Minibinder mutations against a bacterial TY-Chap central domain-containing protein

Target, a bacterial TY-Chap central domain-containing protein: MSDSEGLSFQEASRVVEEALSTHFGLDPRQNRLETQETSMMAWGLTKGSASIFISLTWGQRNQTLQIFSPILVLTPQVNLNLYPTLLGLNASNELVGAAFAIRDNKVILKVERNARELSVTAVTDMIRRIGTLADRYDDLLVEQFGGSLYGTKN

Starting binder: SEKKVKLSEEDKKILEAGDDAAVKVIKRLIKELKVKSEAAKRQARKLENNDPEKRKKLIKFLSAFFLSGKNNAKSFERYAAYLALTL

This is the structural model for those sequences.
């Protein structure tokens, strides 16, 4: 069936892998994370101290690239003002299209884009943005609100 | 030095089946990796999880990891972290 309005799954995966190899010096096969689903591909890398995960999901109506990094592990003692602060940051211009979210008792930073219109430059910029933002906010949030940095004991 | 865990042909067959028989093999392989992260250790403990559907899915994901040939501690710790955030 025609898909003349954008990239195929295979083409999108090659764009991601080219970004990893060309701009991050990685072997995409080594950084590939095995998935059980044939409509998904995933990769993982470390940039500075940040763990960065990339998911390419190819559903019937949703072709999405998601790049995310866990930055903080929530504890029962965390200052509850954390949550409205995260929402306020999401509403600001400081995240440049990224957003904070919570998964598996962790604050994560994520960005997503329609995968049918990816370029190597766009993927490269998304990875760099997530790494930069994670590094900027991880210590600030722990210092002000508690919890623990992702990767210290996890 | 980065140690890889080697799979016997019997291990490969058991992992390819991806059922409860793989649990013993997977736990041994994780122990041989000597992983440090709590996320990685938590994945090993989840193989004894009481939720049958989540346990079944985890067995298949971990089997795929070890069959991939990327059988070192660093790769496993990254993979376990990914599973924790997505499963």
């Amino acid at each position: 069936m025609s898909d003349s309005e954008g990239l195929s799954f295979q083409e999108a995966s090659r764009v991601v892998e080219e970004a990893l190899s060309t701009h991050f010096g990685l072997d995409p096969r080594q950084n590939r994370l095995e998935t059980q689903e044939t409509s998904m591909m995933a990769w993982g890398l470390t940039k500075g101290s940040a763990s960065i995960f990339i998911s390419l999901t190819w559903g019937q109506r949703n072709q999405t690239l998601q790049i995310f990094s866990p930055i903080l592990v929530l504890t029962p003692q965390v200052n509850l003002n954390l949550y409205p602060t995260l929402l306020g940051l999401n509403a600001s211009n400081e995240l440049v299209g990224a957003a904070f979210a919570i998964r598996d008792n962790k604050v994560i930073l994520k960005v997503e884009r329609n995968a049918r219109e990816l370029s190597v430059t766009a993927v490269t910029d998304m990875i760099r943005r997530i790494g930069t933002l994670a590094d900027r906010y991880d210590d600030l949030l722990v210092e002000q609100f508690g919890g623990s940095l992702y990767g210290t004991k996890n | 030095s980065e140690k890889k865990v080697k799979l016997s042909e019997e291990d490969k067959k058991i992992l390819e089946a991806g059922d409860d028989a793989a649990v013993k093999v997977i736990k041994r392989l994780i122990k041989e990796l000597k992983v440090k992260s709590e996320a990685a250790k938590r994945q090993a403990r989840k193989l004894e999880n009481n939720d049958p559907e989540k346990r079944k899915k985890l067995i298949k994901f971990l089997s795929a990891f070890f069959l991939s040939g990327k059988n070192n501690a660093k790769s496993f710790e990254r993979y376990a972290a990914y599973l924790a955030l997505t499963l």

All structures and outcomes here came from computation, and no affinity was measured.

The first candidate carried L85V, in the binder's fifth helix, where leucine had packed against target F53, F68 and P70. The mutation was computed to be strongly favorable, and the candidate became the parent sequence. Valine kept F68 and P70 and exchanged F53 for Y150, while binder A81 and T86 gained contacts with target Y150 and F68. A shorter side chain may have let the helix settle better against this hydrophobic patch.

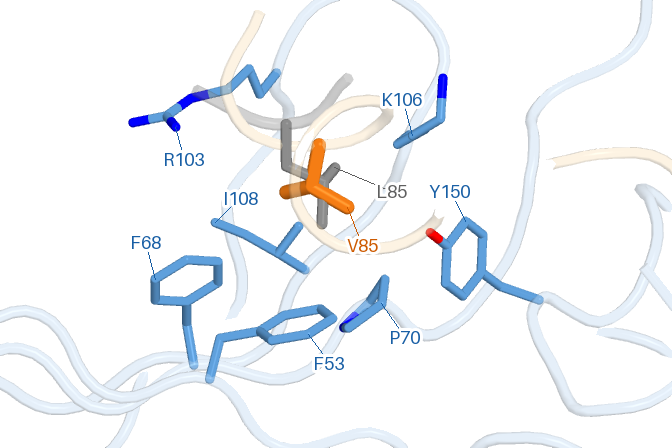
L85V near target F53, F68, P70 and Y150, with the old side chain gray, the new one orange and target residues blue. Each close-up shows one of several predicted models, with close polar atoms joined by dashes; the text counts only contacts that most of the models share.

R78S, earlier in the same helix, replaced an arginine lying against target L33 and G44. The result was a large predicted loss. No reliable complex emerged, perhaps because serine was too short to cover that surface.

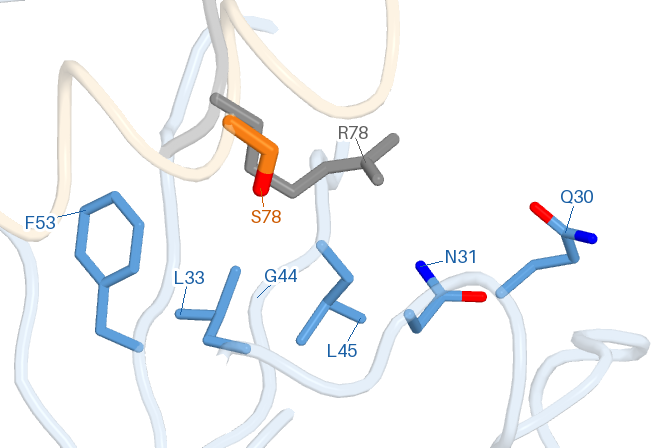
R78S with target L33, G44, L45 and F53.

Binder K70, in the loop before that helix, touched target Q30 and formed a salt bridge with E34. K70A was predicted to be severely damaging. The binder could not be placed with confidence, suggesting that the lysine's charge and reach helped anchor it to the target loop.

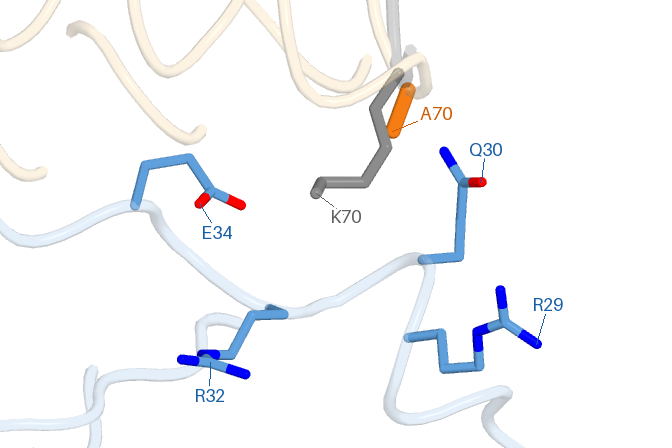
K70A overlaid on the parent's pose, beside target R29, Q30, R32 and E34.

V85A shortened the side chain that met target F68, P70 and Y150. This was predicted to be tolerated, and valine was retained. Alanine touched F53, P70 and Y150, so small nonpolar residues apparently suited this site better than the original leucine.

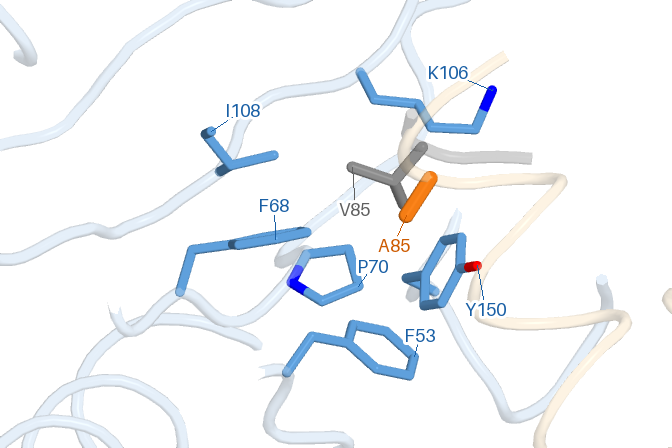
V85A among target F53, F68, P70 and Y150.

In the binder's fourth helix, F65Y added a hydroxyl to a ring that only grazed target E34. The computed outcome was essentially unchanged. Tyrosine remained just as peripheral, which probably left the hydroxyl little to do.

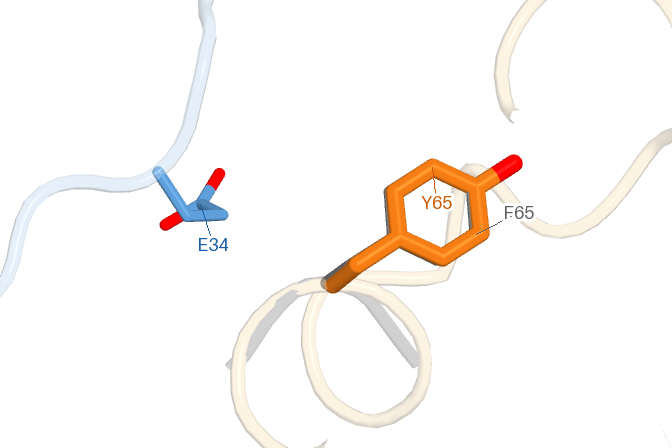
F65Y beside target E34.

Y79D altered a fifth-helix tyrosine that rested on target L33 and E34 and hydrogen-bonded to the E34 backbone. It was computed to be highly unfavorable. The model gave no dependable pose, and a negative charge next to E34 and the nonpolar L33 was a plausible cause.

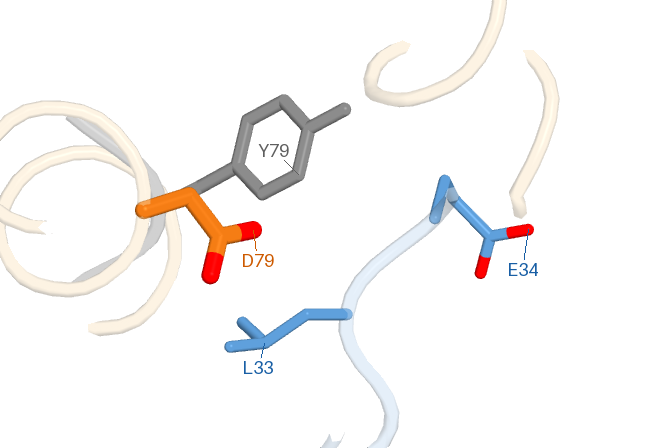
Y79D superimposed on the parent's pose, with target L33 and E34.

Y82F removed the hydroxyl from a binder ring seated against target L33, A42 and F53. A large predicted loss followed. Phenylalanine kept those partners and added F68, although binder A64 and T86 lost contacts with target E34 and F68. The hydroxyl seemed to matter, but the contacts did not show why.

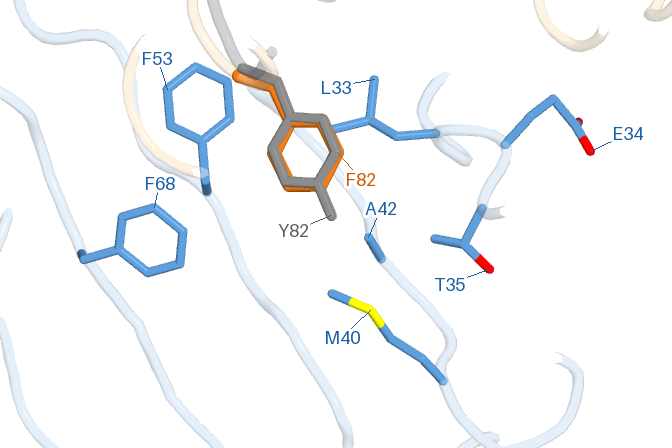
Y82F among target L33, A42, F53 and F68.

Near the binder's C-terminus, A84D replaced an alanine that only brushed target K106 and Y150. The mutation was predicted to be advantageous and joined L85V in the parent sequence. Aspartate packed against both residues and hydrogen-bonded to Y150, with a backbone-mediated hydrogen bond to K106 as well. Farther away, binder K70 gained hydrogen bonds to the backbone of target R29 and R32. A carboxylate likely suited the neighboring lysine and tyrosine hydroxyl.

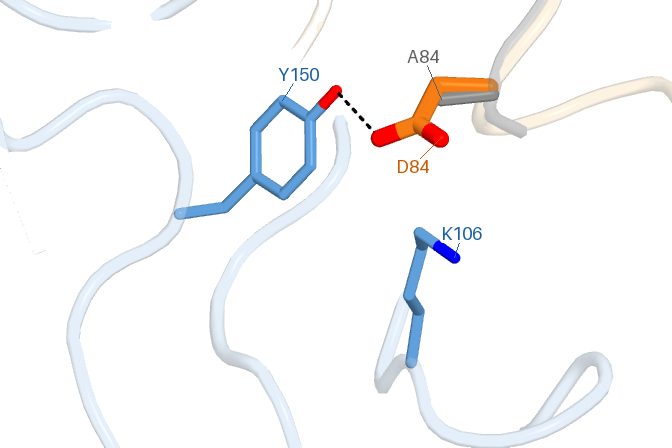
A84D with target K106 and Y150.

D84N swapped that carboxylate, set against target K106 and Y150, for a neutral amide. This was computed to be unfavorable. Asparagine kept only the backbone-mediated bond to K106, and binder K70 lost its bonds to target R29 and R32. Since the two side chains are similar in size, charge was the likely difference.

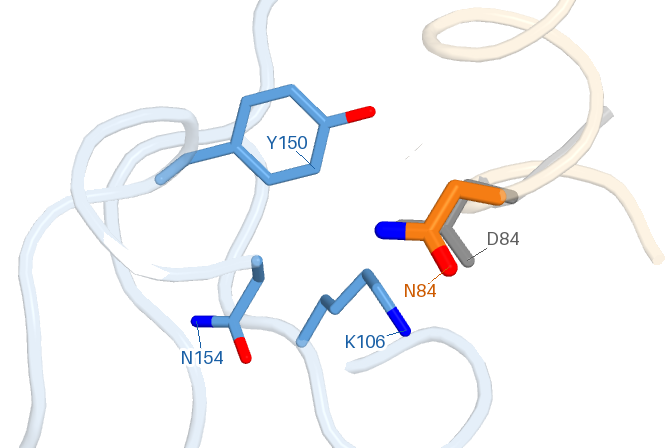
D84N near target K106, Y150 and N154.

Y79I put a branched aliphatic residue in place of the tyrosine spanning target L33 and E34. It was predicted to be very damaging. Isoleucine touched only L33, and binder K70 and D84 slipped off target Q30 and Y150. The loss may have reflected this wider shift rather than the missing E34 contacts alone.

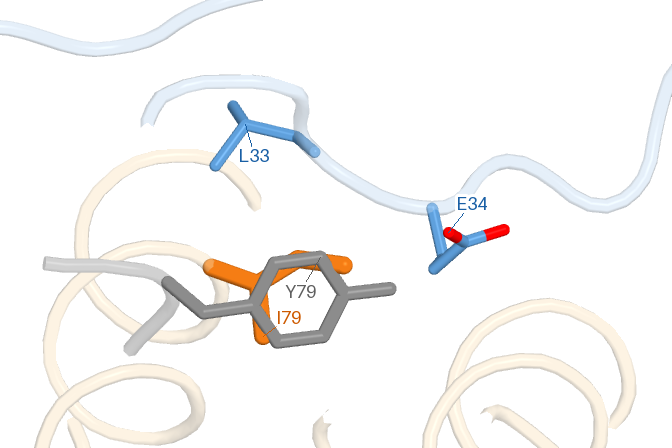
Y79I beside target L33 and E34.

Binder A81 sat against target F53 and Y150, and A81Q lengthened it. Neither a gain nor a loss was predicted, so alanine stayed. Glutamine kept both contacts and hydrogen-bonded to target S51, while binder Y82 lost touch with F68. The site apparently had room for a flexible polar chain, with no net benefit.

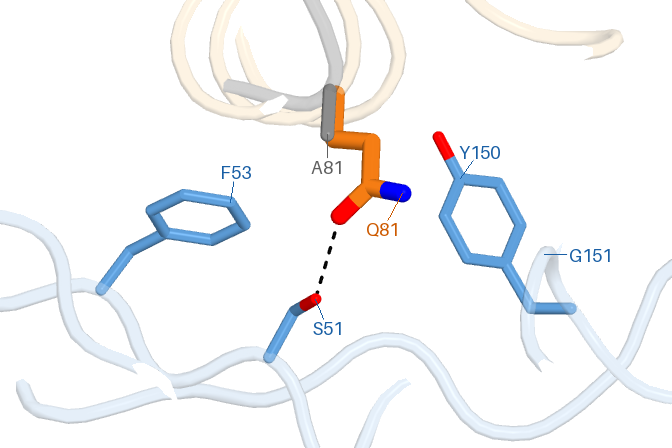
A81Q with target S51, F53, Y150 and G151.

R78F introduced an aromatic ring where arginine met target L33 and G44. The outcome was a predicted loss. Phenylalanine added contacts with L45, S51 and F53, but the salt bridge from binder K70 to target E34 disappeared, as did packing by binder A81 and D84. The rigid ring may have gained local contact by displacing the rest of the interface.

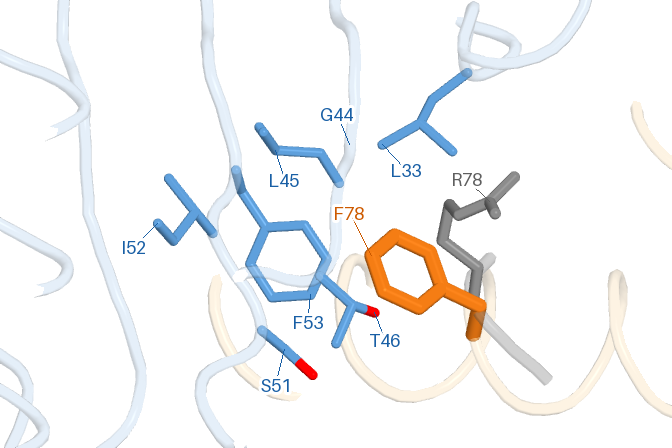
R78F among target L33, G44, L45, S51 and F53.

In the binder's third helix, E38G removed a side chain that barely reached target K153 and N154. The change was predicted to be tolerated but was not kept. Glycine also only skimmed the target's C-terminal tail, suggesting that the glutamate had contributed little.

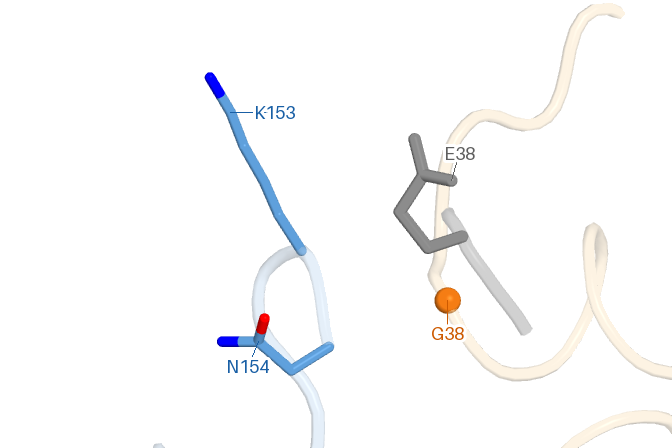
E38G near target K153 and N154.

Y79V placed a small branched residue where tyrosine packed on target L33 and E34 and bonded to the E34 backbone. It was computed to be about neutral, and tyrosine was retained. Valine scarcely touched L33, while binder K60 rearranged its contacts with target Q36 and binder L15 gained a hydrogen bond there. These may have compensated, but the contacts did not explain why valine fared so much better than isoleucine.

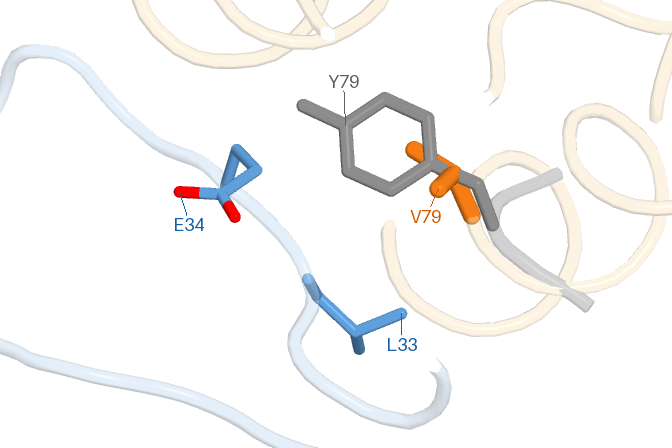
Y79V with target L33 and E34.

R78M replaced the arginine on target L33 and G44 with a long, uncharged chain. This was predicted to be tolerated, and the parent sequence stood. Methionine left L33 and lay along G44, L45, T46 and F53. Taken with serine and phenylalanine, it suggested that length and flexibility mattered here more than charge.

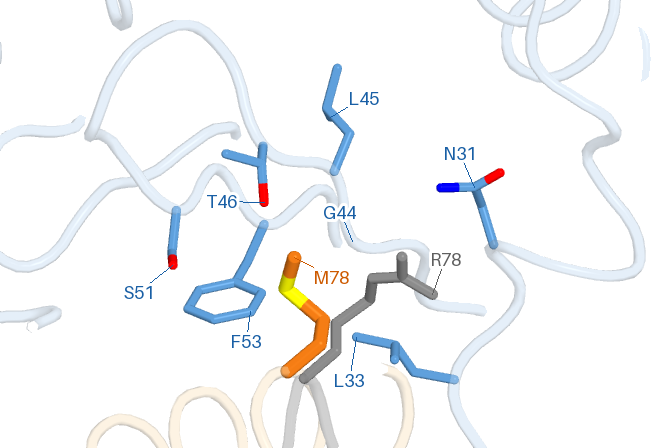
R78M among target L33, G44, L45, T46 and F53.

Binder T86 packed against target F68 and made a backbone-mediated hydrogen bond with R103. T86V produced no clear predicted change and was not adopted. The similarly shaped valine preserved both interactions, so the hydroxyl was probably dispensable, although binder K70 lost its bonds to target R29 and R32.

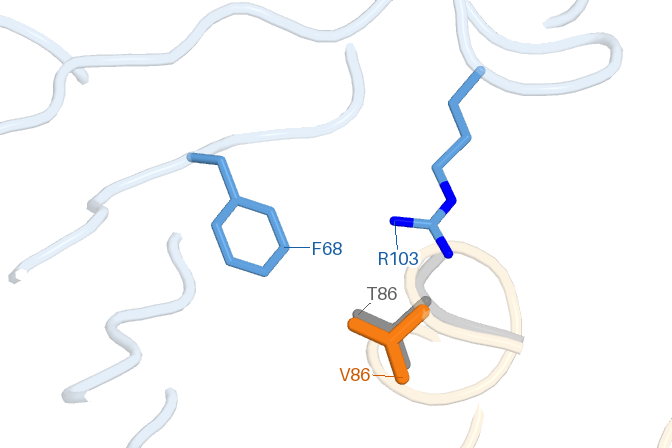
T86V beside target F68 and R103.

Y79N substituted a short amide for the tyrosine lying across target L33 and E34. The mutation was computed to be unfavorable. Asparagine kept the L33 contact and the hydrogen bond to the E34 backbone, but both it and binder S68 stopped packing on E34, and binder K70 lost its bond to R32. That backbone hydrogen bond thus appeared insufficient, and valine had managed without it.

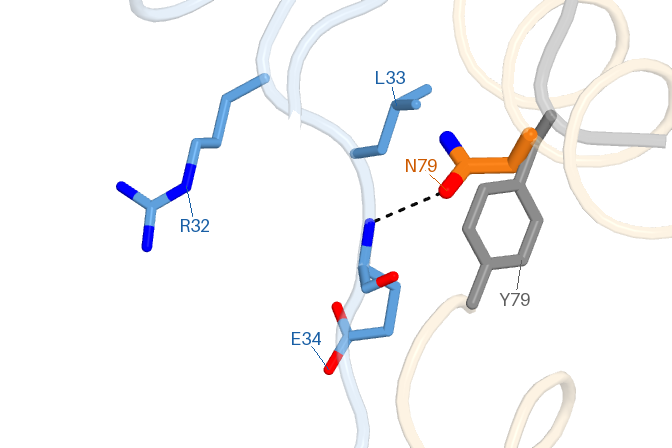
Y79N near target R32, L33 and E34.

A81P put proline into the binder's fifth helix, where alanine faced target F53 and Y150. It brought a large predicted loss. No credible binding pose was found. Proline lacks a backbone amide hydrogen and probably distorted the helix that carried much of the interface.

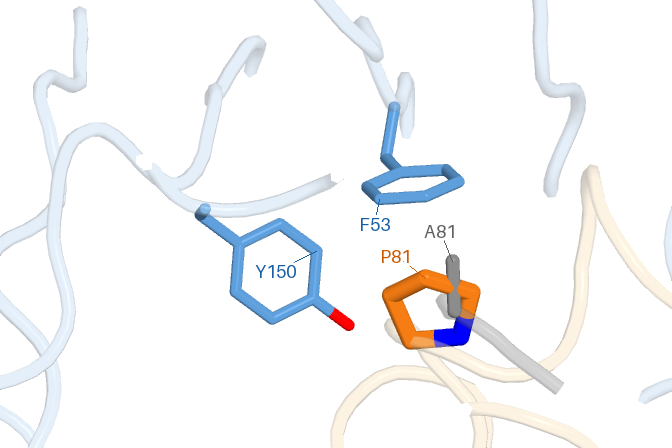
A81P laid onto the parent's pose, with target F53 and Y150.

The best design was L85V+A84D, with a confidently modelled interface and a large predicted gain over the start.

Final binder: SEKKVKLSEEDKKILEAGDDAAVKVIKRLIKELKVKSEAAKRQARKLENNDPEKRKKLIKFLSAFFLSGKNNAKSFERYAAYLDVTL

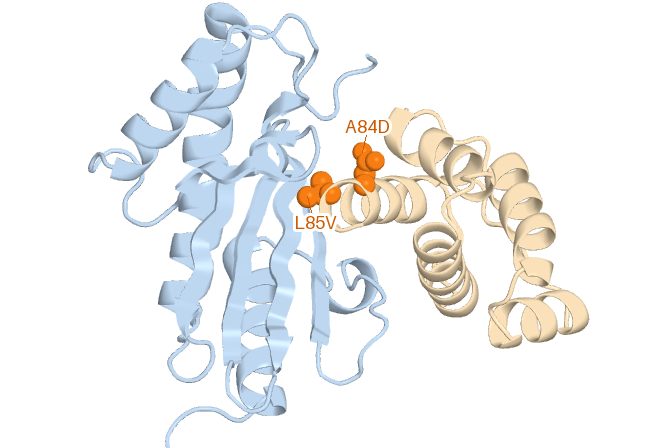
The whole final complex, with the target pale blue, the binder pale orange and the side chains that differ from the start as orange spheres.

Overall, the predictions favored an intact fifth helix lying across target L33, F53, F68, P70 and Y150. On the binder, they favored a small nonpolar residue at 85, aspartate at 84 facing target K106 and Y150, and tyrosine at 82. Position 78 did best with a long, flexible chain such as arginine or methionine, and lysine at 70 tied the preceding loop to target E34. Tyrosine at 79 was matched only by valine, so no simple rule of size or polarity applied there. Positions 38, 65 and 86 accepted the substitutions tried, and 81 accepted glutamine.

The predictions argued against proline at 81, leucine at 85, phenylalanine at 82, alanine or asparagine at 84, serine or phenylalanine at 78, alanine at 70, and aspartate, isoleucine or asparagine at 79. Extra contacts at one position were no guarantee of a predicted gain, particularly when contacts elsewhere were lost.